# Nanobody variants against a Bacillota restriction endonuclease domain-containing protein

The starting design was a nanobody that sat across the strands of a restriction endonuclease domain-containing protein from Bacillota, possibly represented here by a single domain. Nothing was measured in the laboratory: all structures and effects on binding were predictions of a model.

Target sequence: MAEEKATVGGKYLEYKGKPLVREGDTICYGDMTDKYVLILEIMSYKEVDGVSVPDDIFIQIINPKNSGDIKNQGSKKGLYDAMGIGLVWLERALM

Starting design: QLQLVESGGGLVQPGGSLRLSCEASGFTVSSYAVYWYRQAPGKQRELVAFINIIGSPYYADSVKGRFTISRDNAKNTVYLQMNSLRPEDTAIYYCAKLNRERGPGTFYWGKGTPVTVSS

Folding the sequences together gives this model.
């Protein structure tokens, strides 16, 4: 479960000791001082019981200091599954 | 209110280059992914490229290595540099931003800018 942290510029969540931030349709996970971070790009939403939920997710493991340096990428349906795969990819990329 | 205005299209010979511009108003290009789609006559719109808020690009396989997407935050504009153009790149090119206020697959679209690649 992500833990919410407050800052001067707003709030962010923390998950397993690293920031988890959503801005618009992009979710960013990881420490920006690490070699790689996880990016989830929400490319579509679907309605479930009147609520819009993310559906098509594009997953990227990128170097936050060089956005053209992409270690891994792929697509998944559903935010939970995309996050799960993304975390595995990020862990491997940081080894 | 929210508006995307494409420009830079035209007629060009195979092997030529064009730079498309997408000037945004009503939102900040650095806060959302911005997409380029294209639609050839009689075909469905297809994704060409996008740039996310971090500045990381995605390219469709058909354009990888030939097209470069970039962003100028000061001008609130996204660019698509198209090199080594081929006749199959002929299409109307649309800039887009995902519209969360409507159902799945909904985008805010620009009016499009036509690109014709022919000898």

Residues were numbered sequentially along each chain, not by an antibody scheme. In the binder's CDR2 loop, F50 lay against target E41, M43 and F58, I53 against E23 and T26, I54 against I39 and I62, and Y58 against F58. The loop also formed hydrogen bonds with target Q60 and S67. In CDR3, L98 rested on target D25, M43 and Y45, and R100 formed a salt bridge with D25. Each design was compared with the parent sequence, the best one up to that point.

## R100V

R100V was far inferior by the score and was dropped. Arginine had paired with target D25 and leaned on Y45, despite the like charge of R22 nearby. With valine the binder could not be placed reliably, plausibly because a short, neutral side chain cannot form the salt bridge.

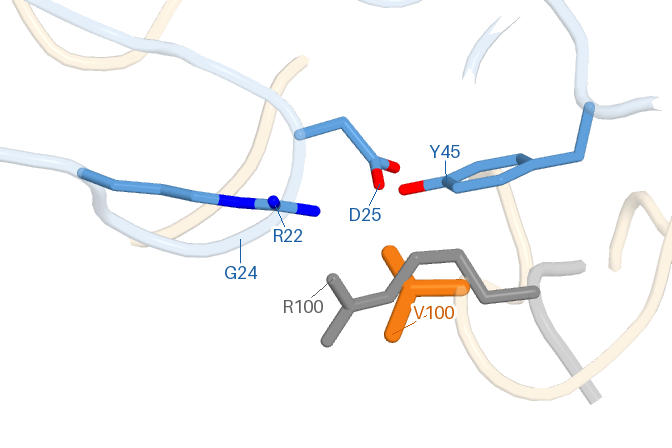
R100V, with the old side chain in gray, the new one in orange, and target R22, G24, D25 and Y45 in blue. Only one of the repeated predictions is pictured each time, with dashes for its possible hydrogen bonds; the text counts only contacts that most of the models share.

## F107L

F107L left the score essentially unchanged, and the parent sequence was retained. Phenylalanine had only grazed target M43, so there was probably little to lose. Leucine made no lasting contact, while binder S56 gained a hydrogen bond to target Q60.

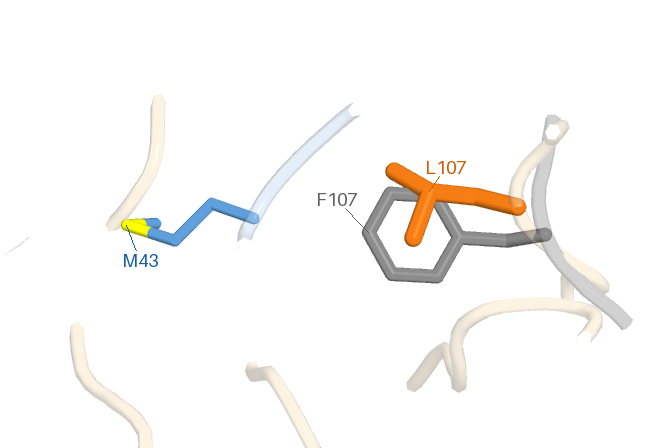
F107L beside target M43.

## I53H

By the model, I53H made the design far less likely to bind. Isoleucine had fitted against target E23 and T26, whereas histidine gave no dependable complex. Its wider, more polar ring may have suited that space poorly.

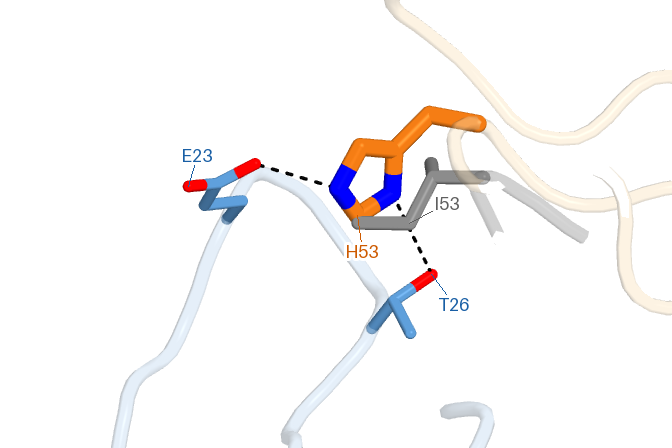
I53H with target E23 and T26.

## G103N

The G103N design was superior by the score and became the parent sequence. Glycine had brushed target Y45, asparagine found no steady partner, and binder L98 lost its contact with Y45. These contacts did not explain the gain.

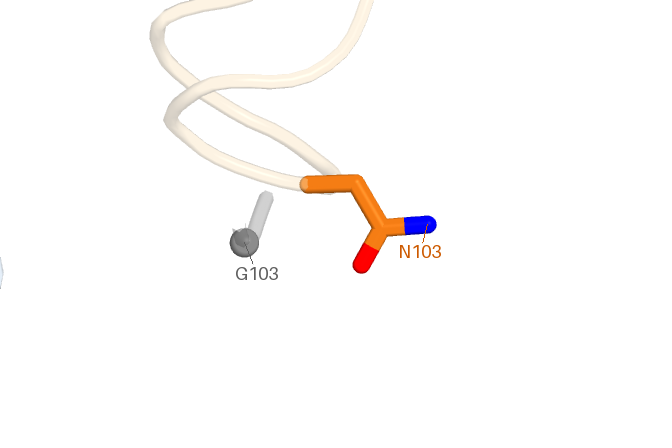
G103N, with the old binder laid onto the new pose and no target residue near enough to draw.

## Y35Q and F50H

Together, Y35Q and F50H were far inferior by the score. Binder Y35 had covered target M43, and F50 had covered E41, M43 and F58. No convincing binding arrangement remained, suggesting that this largely nonpolar patch needed the larger rings, although the two replacements were not separated.

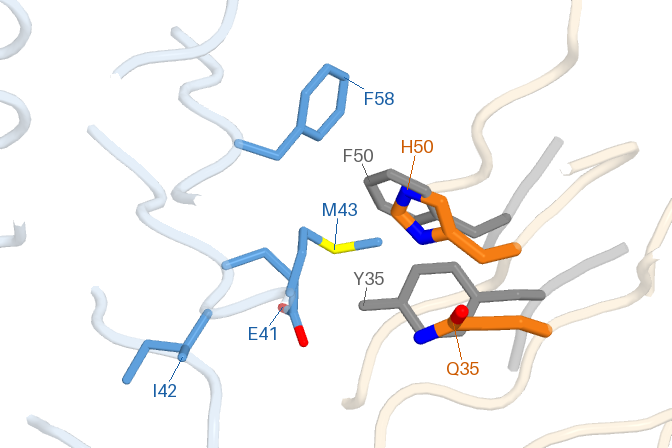
Y35Q and F50H near target E41, I42, M43 and F58.

## I53S and P57T

The model rated the design with I53S and P57T much less likely to bind. Binder I53 had contacted target E23 and T26, and the P57 backbone had hydrogen-bonded to Q60. The variant's position on the target was uncertain, and either replacement could have been responsible.

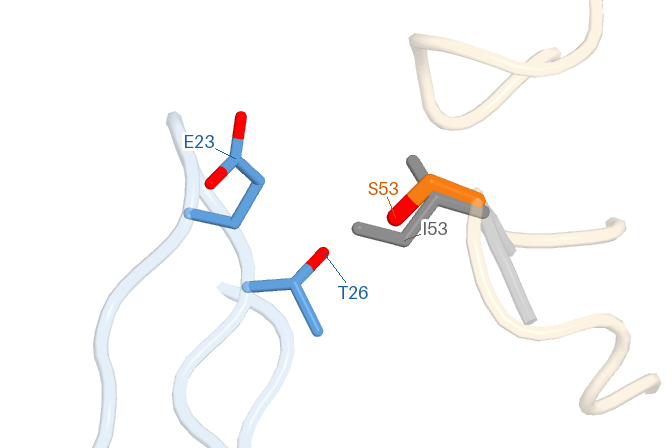
I53S near target E23 and T26, with the variant laid onto the earlier pose.

## Y35I

Y35I proved far inferior to the parent sequence by the score. Isoleucine still touched target M43, as tyrosine had, and binder L47, I54 and L98 gained contacts with target F58, C28 and Y45, respectively. The contacts left the decline unexplained, though a flat ring may have covered methionine better.

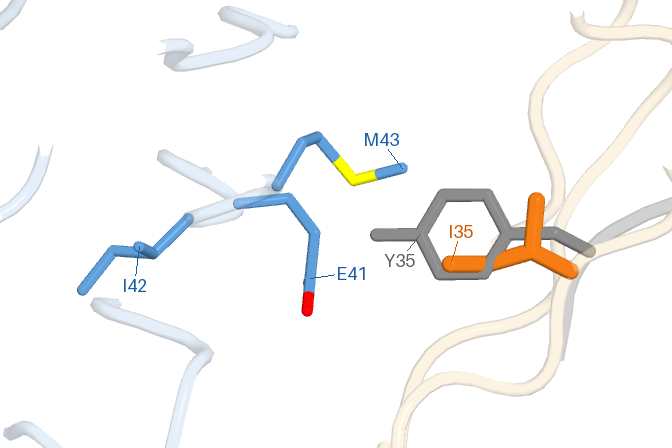
Y35I with target E41, I42 and M43.

## I53S and P57I

Combining I53S with P57I made binding much less likely, by the model. No reliable complex emerged in which to trace the former contacts with target E23, T26 and Q60. Both serine designs had fared like I53H, hinting that the loss of isoleucine mattered.

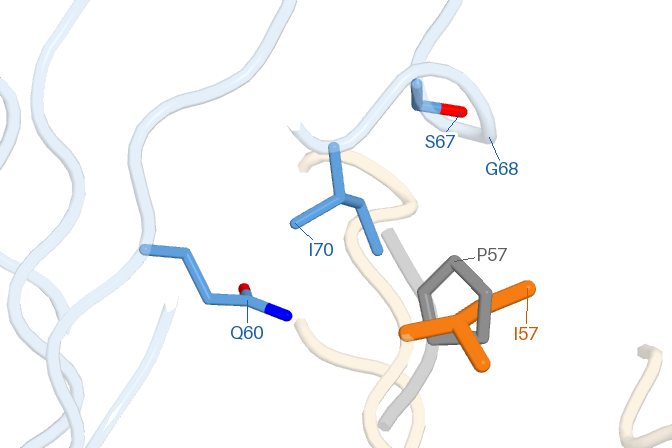
P57I near target Q60, S67, G68 and I70, with the variant laid onto the earlier pose.

## P57I and P104R

P57I with P104R was superior by the score, and both were carried forward. Binder I57 kept the backbone hydrogen bond to target Q60, while R104 skimmed target Y45 and S52, where proline had skimmed only S52. Binder N52 gained a hydrogen bond to target E41 and I54 reached C28, but S56 lost its bond to the target S67 backbone. Neither replacement could be credited alone, although tolerance of I57 further implicated I53S in the preceding design.

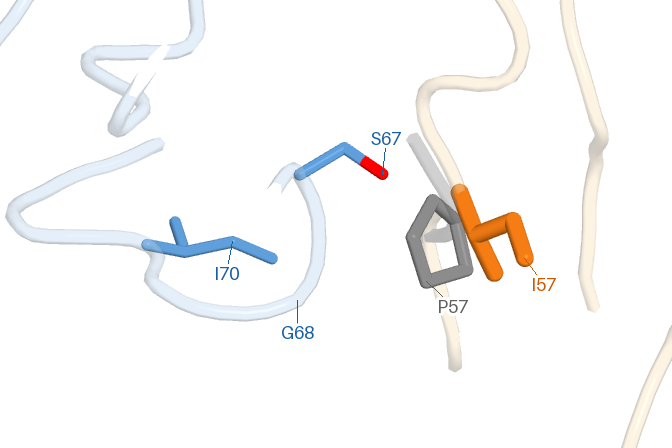
P57I beside target S67, G68 and I70.

## R100K

With R100K the design was more likely to bind, by the model, and it became the parent sequence. Lysine kept the salt bridge to target D25 and regained contact with Y45, despite lying near R22. Binder N103 now engaged target E47 and G50, and I54 met T26, while G55 lost its bond to S67. The slimmer cation may have let CDR3 settle more closely.

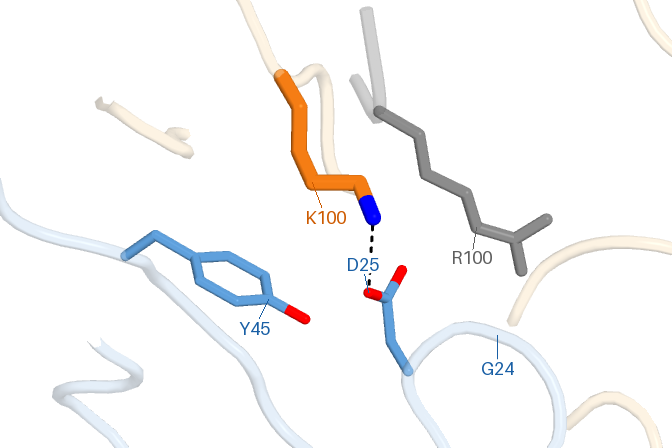
R100K with target G24, D25 and Y45.

## Y58S and N103V

The pair Y58S and N103V was far inferior by the score. Serine still touched target F58 but lost Q73. Valine kept only the backbone bond to target S52, giving up asparagine's contacts with E47, G50 and V51. Binder K100 also lost target D25 and Y45, and G105 lost its backbone bond to Y45, suggesting a wider loosening that could not be assigned to either replacement.

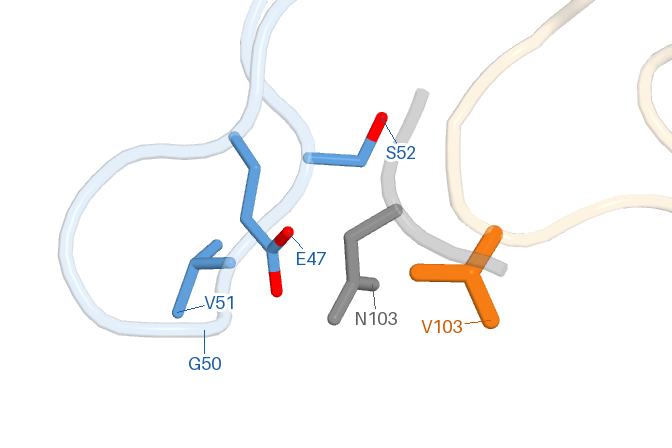
N103V among target E47, G50, V51 and S52.

## S56T and Y58F

A design carrying S56T and Y58F was about level with the parent sequence by the score and was not adopted. Threonine traded serine's hydrogen bond to target Q60 for contact with I62. The binder's new phenylalanine still met target F58 and Q73, so the tyrosine hydroxyl appeared dispensable.

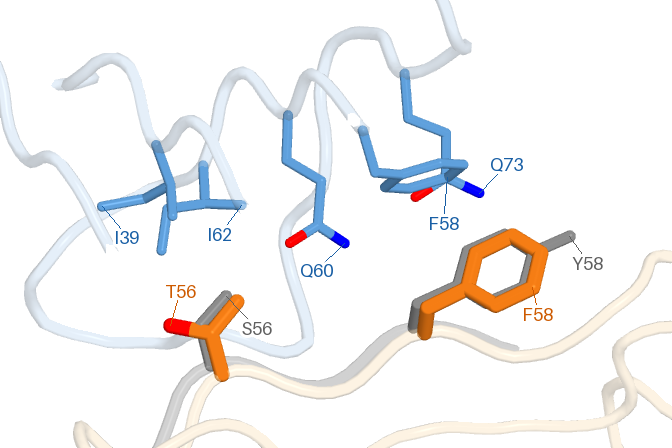
S56T and Y58F with target I39, F58, Q60, I62 and Q73.

## N52K

N52K sharply lowered the modelled likelihood of binding. Asparagine had hydrogen-bonded to target E41, and the lysine variant had no well-defined placement. Although its charge complemented E41, lysine was probably too long for the site.

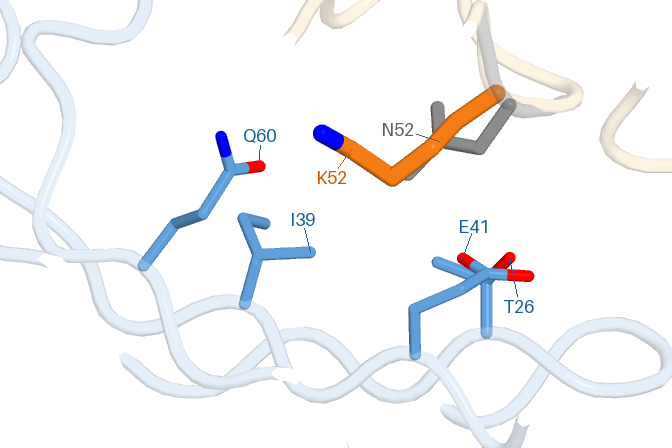
N52K near target T26, I39, E41 and Q60, with the variant laid onto the earlier pose.

## K100Y

By the score, K100Y was greatly inferior. Lysine had engaged target D25 and Y45, but tyrosine left the complex unresolved. As with valine, loss of the positive charge was a likely cause.

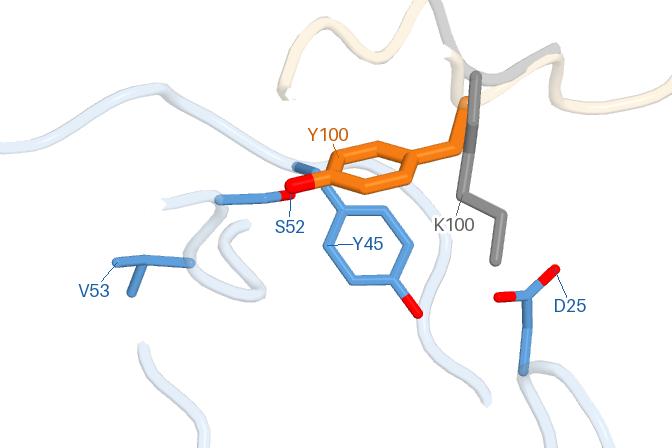
K100Y near target D25, Y45, S52 and V53, with the variant laid onto the earlier pose.

## Y58Q and N103T

Y58Q and N103T gave a design far less likely to bind, by the model. They removed the ring lying on target F58 and Q73 and the amide that reached the G50 backbone. No trustworthy complex was predicted, and the share of each replacement remained unknown.

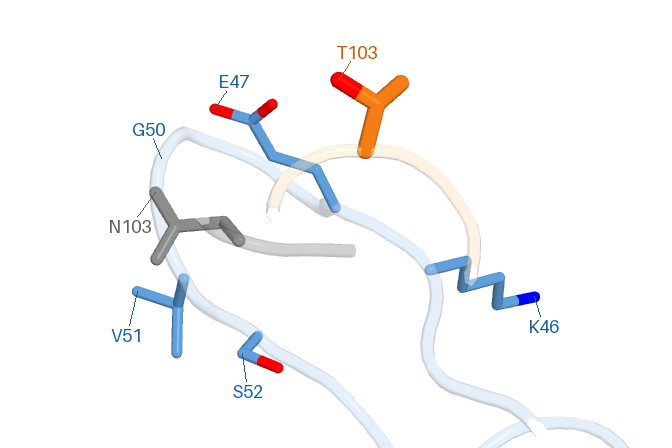
N103T near target K46, E47, G50, V51 and S52, with the variant laid onto the earlier pose.

## L98D and F107N

L98D with F107N was far inferior by the score. Both original side chains had touched target M43, and leucine had also met D25 and Y45. Aspartate hydrogen-bonded to the target D25 backbone but brought two negative charges together, while asparagine held no stable contact. The binder shifted: its Y35 left target M43 for E41, and its K100 gained a salt bridge to E23. The new polar bonds apparently did not offset the repulsion and lost nonpolar contact.

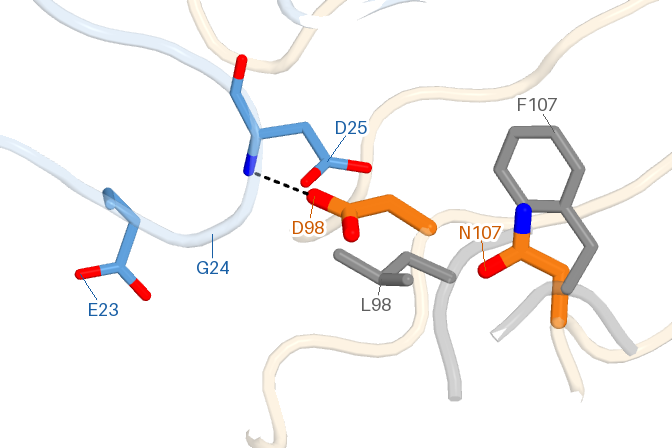
L98D and F107N near target E23, G24 and D25, with the old binder laid onto the new pose.

## N52Q

The N52Q design was much less likely to bind, by the model. Glutamine offered the same amide that had bonded to target E41, yet the binder could not be positioned with confidence. As with lysine, extra length was the probable obstacle.

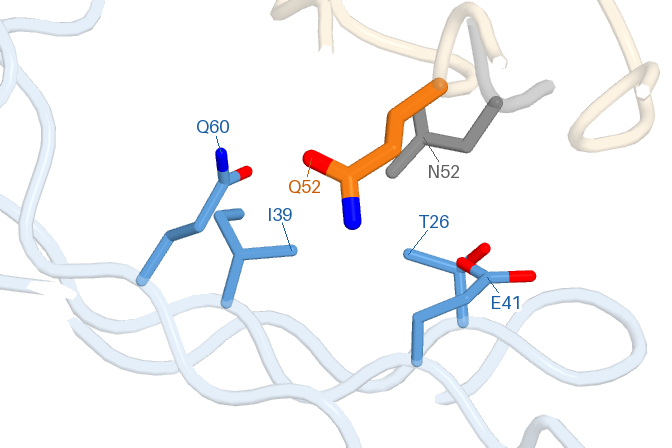
N52Q with target T26, I39, E41 and Q60.

## The resulting design and the target's preferences

The best design carried P57I, R100K, G103N and P104R. It was far superior to the starting design by the score, and its interface was predicted with confidence.

Final sequence: QLQLVESGGGLVQPGGSLRLSCEASGFTVSSYAVYWYRQAPGKQRELVAFINIIGSIYYADSVKGRFTISRDNAKNTVYLQMNSLRPEDTAIYYCAKLNKERNRGTFYWGKGTPVTVSS

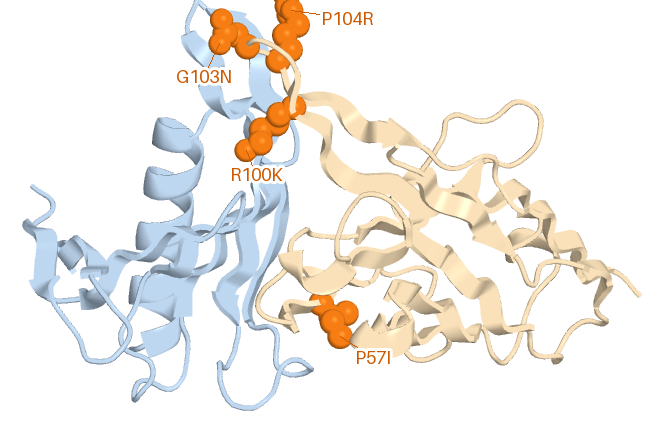
The whole final complex, with the target in pale blue, the binder in pale orange and the side chains that differ from the start as orange spheres.

The predictions favored a nonpolar cover over target M43 and F58, with aromatic rings at binder positions 35, 50 and 58 and leucine at 98. Of these, only position 35 was changed alone. They also favored isoleucine at 53 against target E23 and T26, and a short amide at 52 beside target E41. In CDR3 they favored a positive charge at 100 facing target D25, preferably lysine, and asparagine at 103 alongside target E47 to S52.

Binder positions 56, 57, 104 and 107 accepted some variation. The predictions argued against lengthening residue 52, making residue 100 neutral, placing an acid beside target D25, or exchanging the central nonpolar side chains for smaller or more polar ones.